Student: The target is the bacterial endoribonuclease YbeY: MLALRPEHHDSITLRIEAEPAAEAEDADDALAGAEMLTLDLTVQHGDALKAAARKALPKQKDIEAWIAPALFADAQLNVRFVDEEEGRTLNHTYRGKDYATNVLTFSYAETEDDPVAADIVLCCPVVEQEAKDQGKPLRAHYAHLIVHGALHAQGYDHEDPAQAEEMEGIETEVLAGLGFPDPYADR
The starting design is an 86-residue minibinder: RRRRRRRRLRRFRRRIRAGSFLIIADEEEGTLIITGPVKSLESLRAALSGLEDLLASISKKNKKMRKVVRRAIAIIKALIAEKEAQ

Predicted starting complex, target first:
């Protein structure tokens, strides 16, 4: 297998912004306004997940590698993989829907100034069925939904068509950089 | 202390694919996100070229964003220099 080795740290994500007080006049000063974005990731598995489903899940180092290029700020994220019953319960409790959906994002940030902190919950049976129905590798479908959830955690909203187009464009470019196909190619 | 999330809903970031690097520019906030492989000299050079094109495309009136892009260029040049010294 030619999978990337996690300990190589092949990519970084930098956030650069203007320094209103400090002027960058040389190379050392130019670096003063740059920040390497970091992810504090926790991965959880619901107790009711079957062993076969659990075995097919991406590992923490994979999820870290997928989310990092999608960051616009430091983030504390919890990714939870659940069965259909827990997925349905969560969607009902928080969205009033009586079915399980593929991914739910619960942000703890109340304003744009709050730190990025969220739960991203993936309902494994729904994701598995979608990958099968769409003819996609399961790993690629998880990568897409996890990046999608990470963008939601950072404030992207897809109700507005222009916002949806921007979000999908970012998803496509992030996934392309990770070696995944365009998730929207069949539209 | 009131924050208006709605002002961000209609904002657009420009996405620039520069080889294996992704560059996301928010000219209104004056921020730049750069993500990509730092161990590849070919990739770093593509990123530099993309940032130079971006700088050329930004109005001279937007001094804030031009400073941000010049800082990104300096960082990428430093990474290239480190790689060439190895």
């Amino acid at each position: 297998m030619l999978a990337l080795r996690p300990e190589h740290h092949d990519s970084i994500t930098l956030r650069i912004e203007a320094e209103p007080a400090a002027e960058a006049e040389d190379a050392d000063d130019a670096l003063a306004g740059a920040e390497m974005l970091t992810l504090d990731l926790t991965v959880q598995h619901g107790d009711a997940l079957k062993a076969a489903a659990r075995k097919a899940l991406p590992k923490q180092k994979d999820i870290e590698a997928w989310i990092a290029p999608a960051l616009f700020a430091d983030a504390q994220l919890n990714v939870r993989f659940v069965d259909e019953e827990e997925g349905r319960t969560l969607n009902h409790t928080y969205r009033g829907k009586d079915y399980a959906t593929n991914v739910l994002t619960f942000s703890y940030a109340e304003t744009e100034d709050d730190p990025v902190a969220a739960d991203i919950v993936l309902c494994c049976p729904v994701v598995e069925q979608e990958a099968k129905d769409q003819g996609k590798p399961l790993r690629a479908h998880y990568a897409h939904l996890i990046v999608h959830g990470a963008l939601h955690a950072q404030g992207y909203d897809h109700e507005d068509p222009a916002q949806a187009e921007e979000m999908e464009g970012i998803e496509t470019e992030v996934l392309a950089g990770l070696g995944f196909p365009d998730p929207y190619a069949d539209r | 202390r009131r924050r208006r999330r709605r002002r961000r809903l209609r904002r657009f970031r420009r996405r620039i694919r520069a080889g294996s690097f992704l560059i996301i520019a928010d000219e209104e906030e004056g921020t730049l996100i750069i993500t990509g492989p730092v161990k590849s000299l070919e990739s770093l050079r593509a990123a530099l070229s993309g940032l130079e094109d971006l700088l050329a495309s930004i109005s001279k009136k937007n001094k804030k964003m031009r400073k941000v892009v010049r800082r990104a260029i300096a960082i990428i040049k430093a990474l290239i220099a480190e790689k060439e010294a190895q």
How does it sit?

Tutor: All structures and binding changes here come from prediction, not measurement. The binder's third strand pairs with the target strand running from Ile12 to Ile16, and its second helix lies over target Ile16 and Ala18. Its first two strands reach target Phe72 and the helix carrying Ile170 and Glu173.

Student: Binder Leu32 makes a backbone hydrogen bond with target Ile16, and Pro37 grazes target Asp10 and Ser11. Do the mutations L32S and P37A reduce binding?

Tutor: Yes, predicted binding falls sharply, and no reliable pose emerges. Serine may support the pairing strand less well than leucine, though either mutation could be responsible.

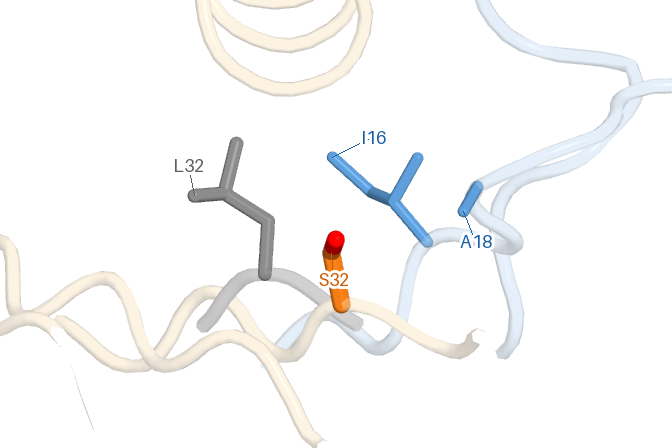
L32S near target Ile16 and Ala18, with the old side chain gray, the new one orange and target residues blue. Throughout, dashed lines are the polar contacts of just the one model drawn; the description keeps to bonds found in a majority of the models.

Student: Binder Arg3 has no lasting contact, while Ile33 rests against target Arg15 and Phe72. Do R3N, I33L and P37E hurt or help?

Tutor: They hurt badly in the prediction. The binder's placement is uncertain, so there are no contacts to explain why.

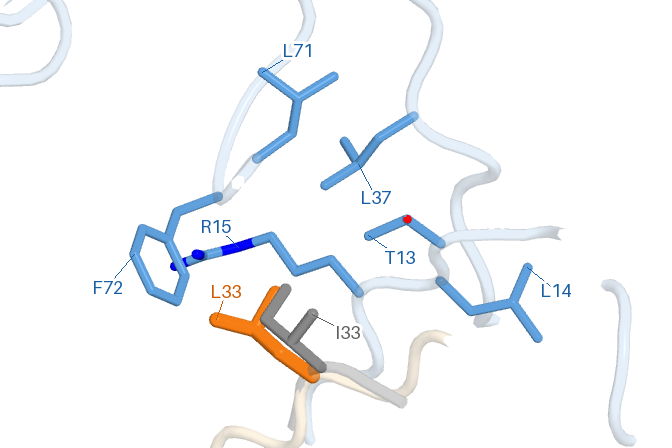
I33L near target Arg15 and Phe72.

Student: Suppose the starting design acquires only I33L and P37E, at those same two strand positions. Which way would binding move?

Tutor: Far downward, most likely, again without a dependable pose. The loss therefore doesn't require R3N. Leucine may suit the strand less than isoleucine, which branches next to the backbone, or glutamate may be repelled by target Asp10.

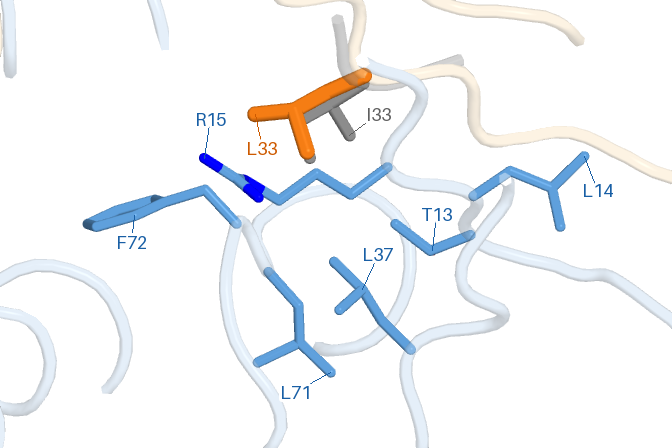
I33L with target Leu14, Arg15 and Phe72.

Student: Binder Arg71 touches target Ile16, Glu19 and Ala30 and hydrogen-bonds to the target's Glu17 backbone. Does R71E, with L32M and P37Y in the pairing strand, strengthen the hold?

Tutor: No, predicted binding weakens and the pose shifts. Met32 keeps the backbone bond, and Tyr37 lies against target Asp10 and Ser11. Glu71 touches target Ile16 and Ala32 but loses the hydrogen bond, and its charge plausibly suits this acidic area poorly.

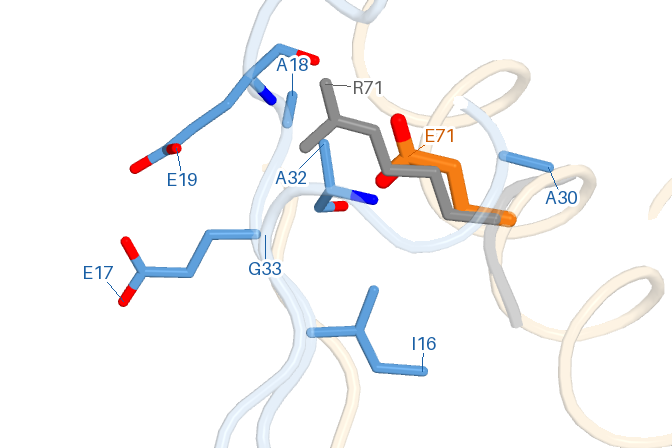
R71E near target Ile16, Glu17, Glu19 and Ala32.

Student: Binder Arg4 and Ala78 have no stable contacts, and Leu9 skims target Gln163. Do R4S, L9P and A78R reduce binding?

Tutor: No, they are predicted to increase it, and this design becomes the parent sequence. Arg78 reaches target Met1, Ser4 brushes target Glu110, and Pro9 has no regular partner. Binder Phe12 leaves target Ala162. The added contact or a stiffer loop might help, but no mutation can be singled out.

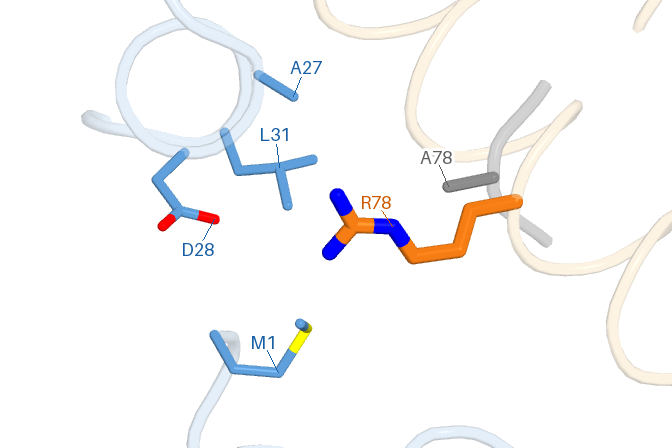
A78R near target Met1, Asp28 and Leu31.

Student: Binder Arg5 is free, Leu32 bonds to and leans on target Ile16, and Arg71 now has a salt bridge with target Glu19. Do R5N, L32E and R71V hurt or help?

Tutor: They are predicted to hurt greatly, leaving no trustworthy pose. Valine cannot form that bridge, and Glu32 adds negative charge near target Glu17. Either could matter.

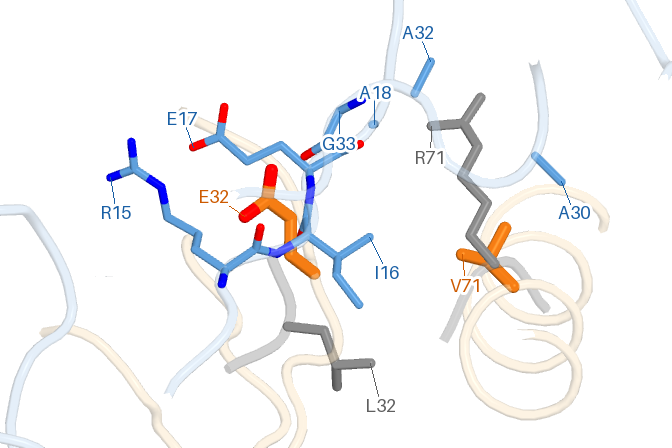
R71V and L32E laid onto the parent sequence's pose, near target Ile16, Glu17 and Ala18.

Student: Binder Ile34, Gly36 and Val38 make backbone bonds with target Leu14, Ile12 and Asp10, respectively. If the parent sequence acquires I34F, G36S and V38Q, where does binding go?

Tutor: Steeply downward, most likely. Phe34 and Ser36 keep their bonds, and the ring touches target Leu14 and Ile16. Gln38, however, loses both its bond and valine's contact with target Ile12. Larger side chains may be prying this end of the pairing apart.

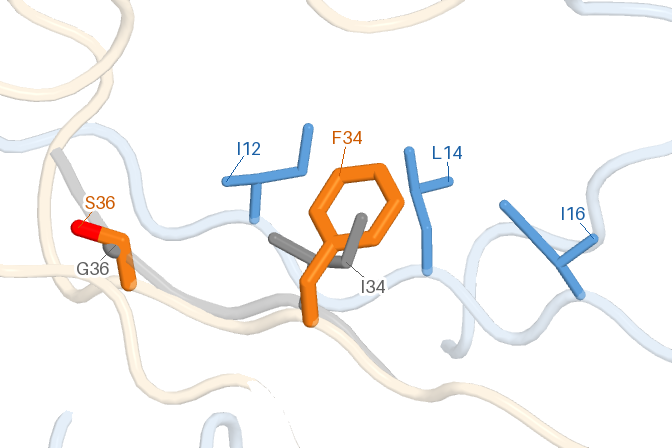
I34F and G36S beside target Ile12, Leu14 and Ile16.

Student: Binder Arg6 touches target Glu112, Val68 covers target Ile16, Glu17 and Ala18, and Glu82 sits near the like-charged target Glu7. Do R6N, V68L and E82D strengthen the hold?

Tutor: No, modelled binding gets weaker. Asn6 and Asp82 have no steady partners, Leu68 misses target Ile16, and binder Lys64 leaves target Ala18. Perhaps the helix seats less snugly with leucine.

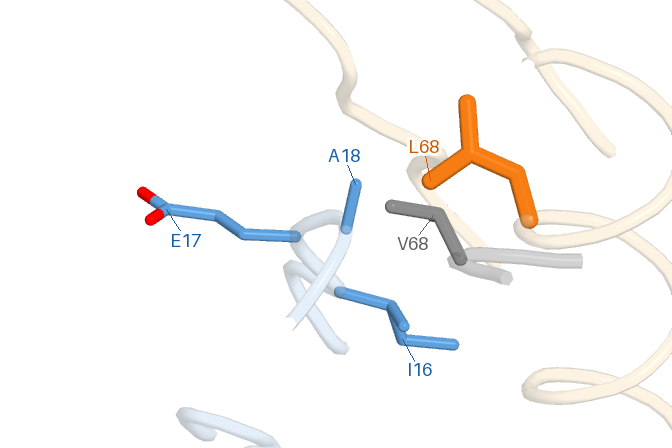
V68L beside target Ile16, Glu17 and Ala18.

Student: Binder Arg7 grazes target Glu112, and Arg15 lies on target Gly169 and Ile170. Do R7E and R15K reduce binding?

Tutor: Yes, the prediction is a reduction. Lys15 keeps both contacts, while Glu7 has none, and binder Ile24 loses target Ile170. Charge reversal beside an acidic target loop is a plausible cause, although lysine isn't cleared.

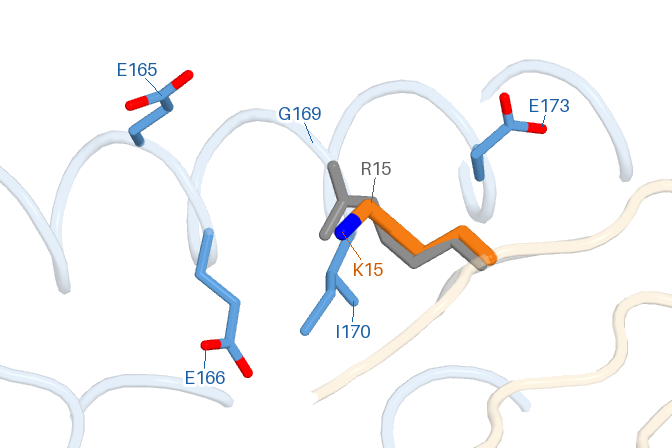
R15K near target Glu166, Gly169 and Ile170.

Student: Binder Ile24 meets target Phe72 and Ile170, and Thr31 meets target Arg15 and Glu17. Do I24F and T31V hurt or help?

Tutor: They help, by prediction, and both enter the parent sequence. Each keeps its partners, and binder Arg15 gains a salt bridge with target Glu166. The ring may fill the hydrophobic patch better, and valine may suit the nonpolar stems of its neighbours.

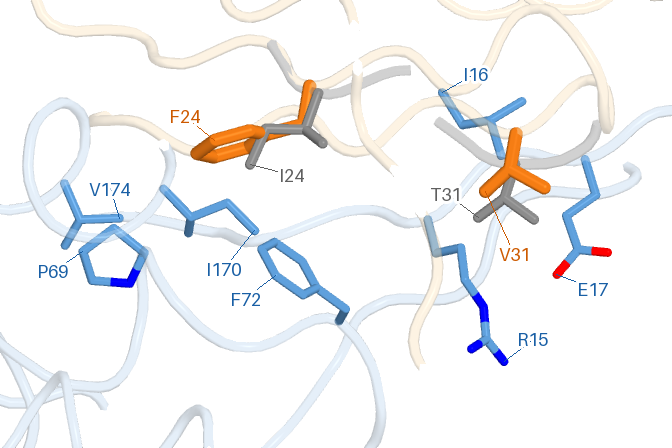
I24F and T31V with target Arg15, Glu17, Phe72 and Ile170.

Student: Binder Arg6 now only skims target Glu110 and Glu112, and Ala74 skims target Ala30. Which way would R6S and A74E move binding?

Tutor: Probably nowhere, so the parent sequence stays. Neither new residue holds a contact, which suggests these positions contribute little.

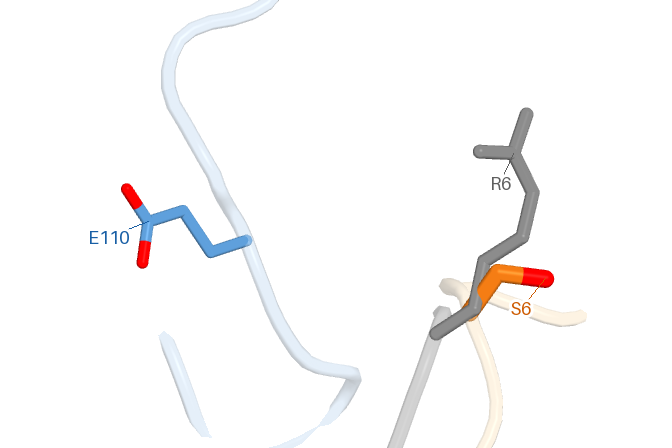
R6S near target Glu110.

Student: Binder Val31 touches target Arg15 and Glu17, and Ile75 touches target Leu14, Ala30 and Leu31. Do V31F and I75L strengthen the hold?

Tutor: No, it is expected to weaken. Phe31 keeps the same partners, but Leu75 retains only target Leu14. Isoleucine's shape may fit this nonpolar patch better, though the ring could also cost something.

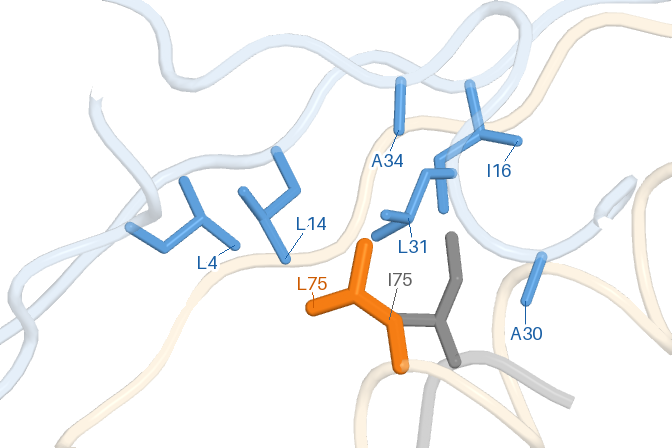
I75L near target Leu14, Ala30 and Leu31.

Student: Binder Phe12 touches target Phe72, Leu22 touches target Val174, and Ile33 lies on target Arg15 and Phe72. Do F12W, L22R and I33Y reduce binding?

Tutor: Yes, the predicted drop is large. Yet Trp12 hydrogen-bonds to target Tyr156, Arg22 forms a salt bridge with target Glu173, and Tyr33 bonds to the target's Phe72 backbone. These gains don't explain the result, though crowding around target Phe72 is possible.

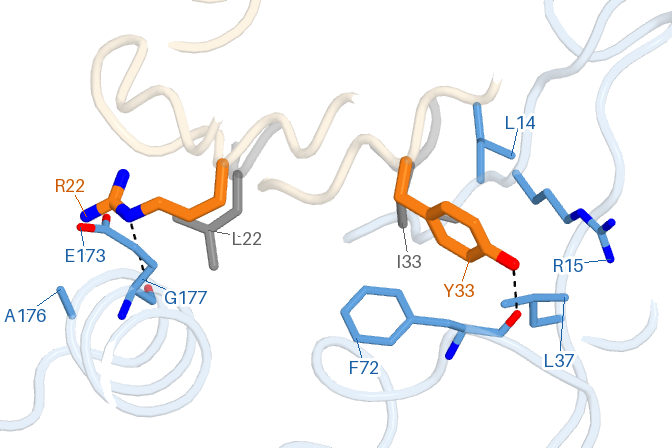
I33Y and L22R with target Arg15, Phe72 and Glu173.

Student: Binder Ile34 bonds to and rests on target Leu14, while Pro37 brushes target Asp10 and Ser11. Do I34Y and P37S hurt or help?

Tutor: They hurt predicted binding. Both keep their contacts and Tyr34 adds target Ile16, so the cause is unclear. Both designs with a ring at 34 fare worse, but so does every design replacing Pro37.

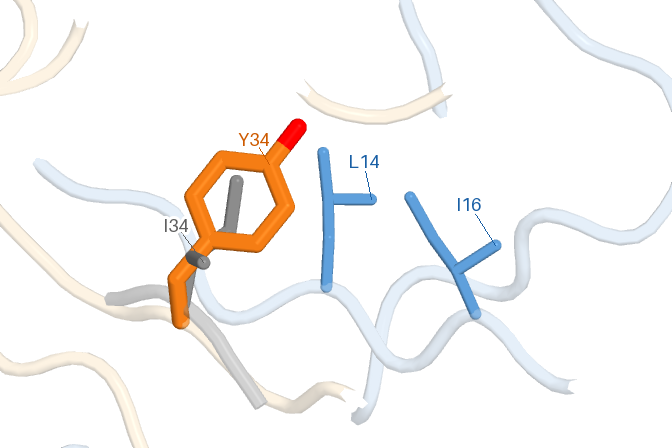
I34Y beside target Leu14 and Ile16.

Student: Binder Arg10 has a backbone bond to target Tyr156 and sits near the positive target Arg15, which Ile33 touches along with target Phe72. Where would R10L and I33V take binding?

Tutor: Upward, most likely, and both join the parent sequence. Leu10 keeps the bond without the repulsion, and Val33 keeps both partners. Binder Phe24 gains target Glu173 and Val174, and binder Arg7 bonds to the target's Glu112 backbone. Relief of charge and a smaller, strand-friendly side chain could each contribute.

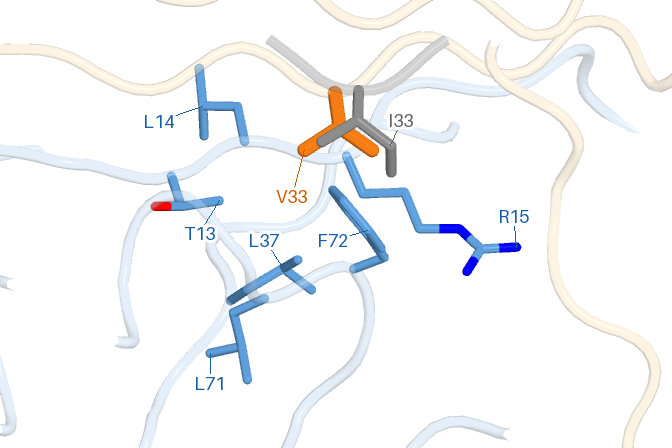
I33V near target Arg15 and Phe72.

Student: Binder Val38 touches target Pro6 and Ile12 and bonds to target Asp10, while Leu79 just reaches target Pro6. Do V38T and L79F strengthen the hold?

Tutor: No, predicted binding stays roughly level, and neither is kept. Thr38 retains only target Ile12, which Phe79 also meets, perhaps offsetting the losses.

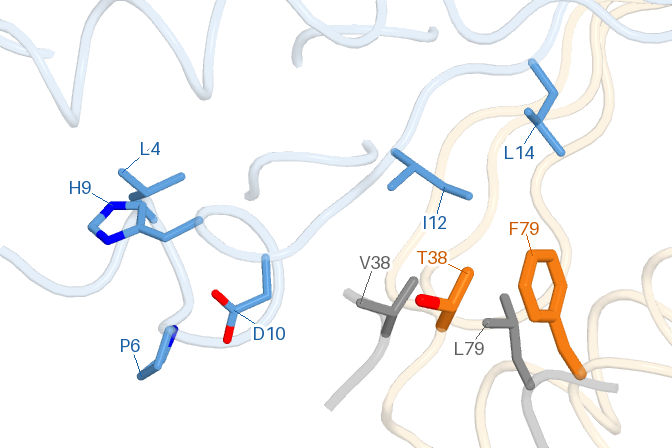
V38T and L79F near target Pro6, Asp10 and Ile12.

Student: Binder Leu32 pairs with target Ile16. Arg71 touches that residue too, bridges to target Glu19 and bonds to the target's Ala32 backbone. Do L32I and R71K reduce binding?

Tutor: No, binding holds in the prediction, and the parent sequence is unchanged. Ile32 keeps the pairing, and Lys71 keeps target Ile16 and Ala32 without the salt bridge. That bridge seems dispensable, at least with a long, positive side chain present.

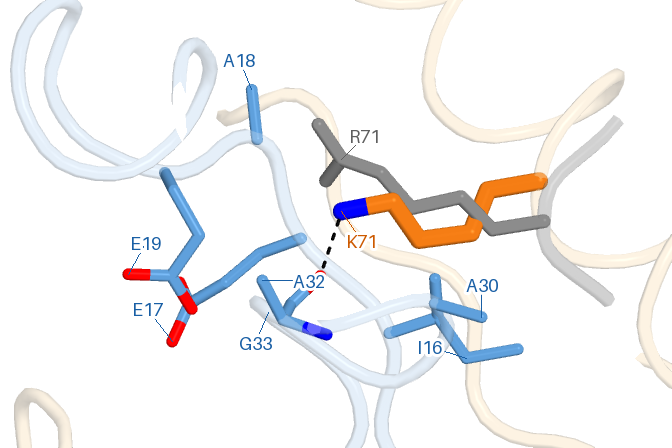
R71K near target Ile16, Glu19 and Ala32.

Student: Binder Phe12 touches target Phe72, Arg15 bridges to target Glu166 and lies along its helix, and Ile76 is free. Do F12P, R15I and I76M hurt or help?

Tutor: Neither, by prediction, so none is carried forward. Pro12 and Ile15 both touch target Ile170, and Met76 grazes target Leu14. Binder Leu10 takes over target Phe72 and binder Arg11 takes over the bridge, which may compensate.

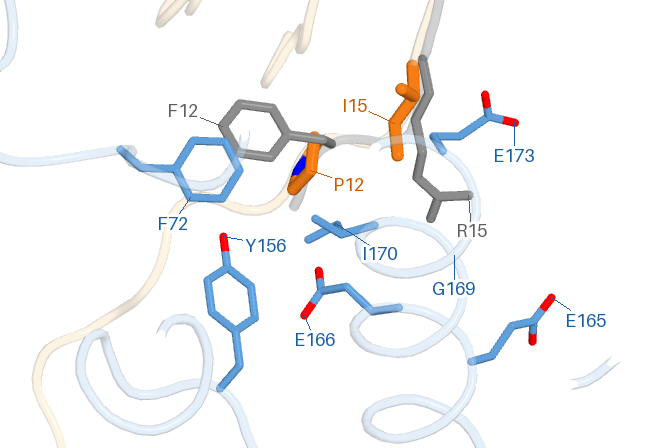
R15I and F12P near target Phe72, Glu166 and Ile170.

Student: Which design is best overall?

Tutor: The one combining R4S, L9P, R10L, I24F, T31V, I33V and A78R. It has a confidently modelled interface and is predicted to bind far better than the start: RRRSRRRRPLRFRRRIRAGSFLIFADEEEGVLVITGPVKSLESLRAALSGLEDLLASISKKNKKMRKVVRRAIAIIKRLIAEKEAQ

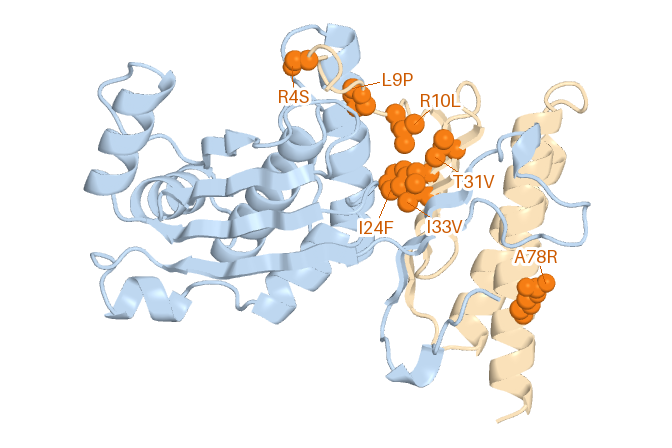
The final complex, with the target pale blue, the binder pale orange and side chains that differ from the start as orange spheres.

Student: What does this target want from a binder?

Tutor: The predictions favor a strand pairing through binder positions 30, 32, 34, 36 and 38 with the target stretch from Ala18 back to Asp10. That strand does best with compact nonpolar side chains: valine at 31 and 33, leucine or isoleucine at 32, and isoleucine at 34, followed by Thr35 bonding to target Thr13, then Gly36 and Pro37.

On one side, they favor binder Val68 and Ile75 over the patch around target Ile16, with arginine or lysine at 71. On the other, they favor binder Phe24 and Leu22 against target Phe72 and Val174, an uncharged position 10 near target Arg15, and arginines within reach of target Glu112, Glu166 and Glu173.

They disfavor rings in the pairing strand and acidic residues at binder positions 7, 32, 37 and 71, and extra contacts alone don't ensure better predicted binding. Since the mutations come in groups, each single-position preference remains an inference.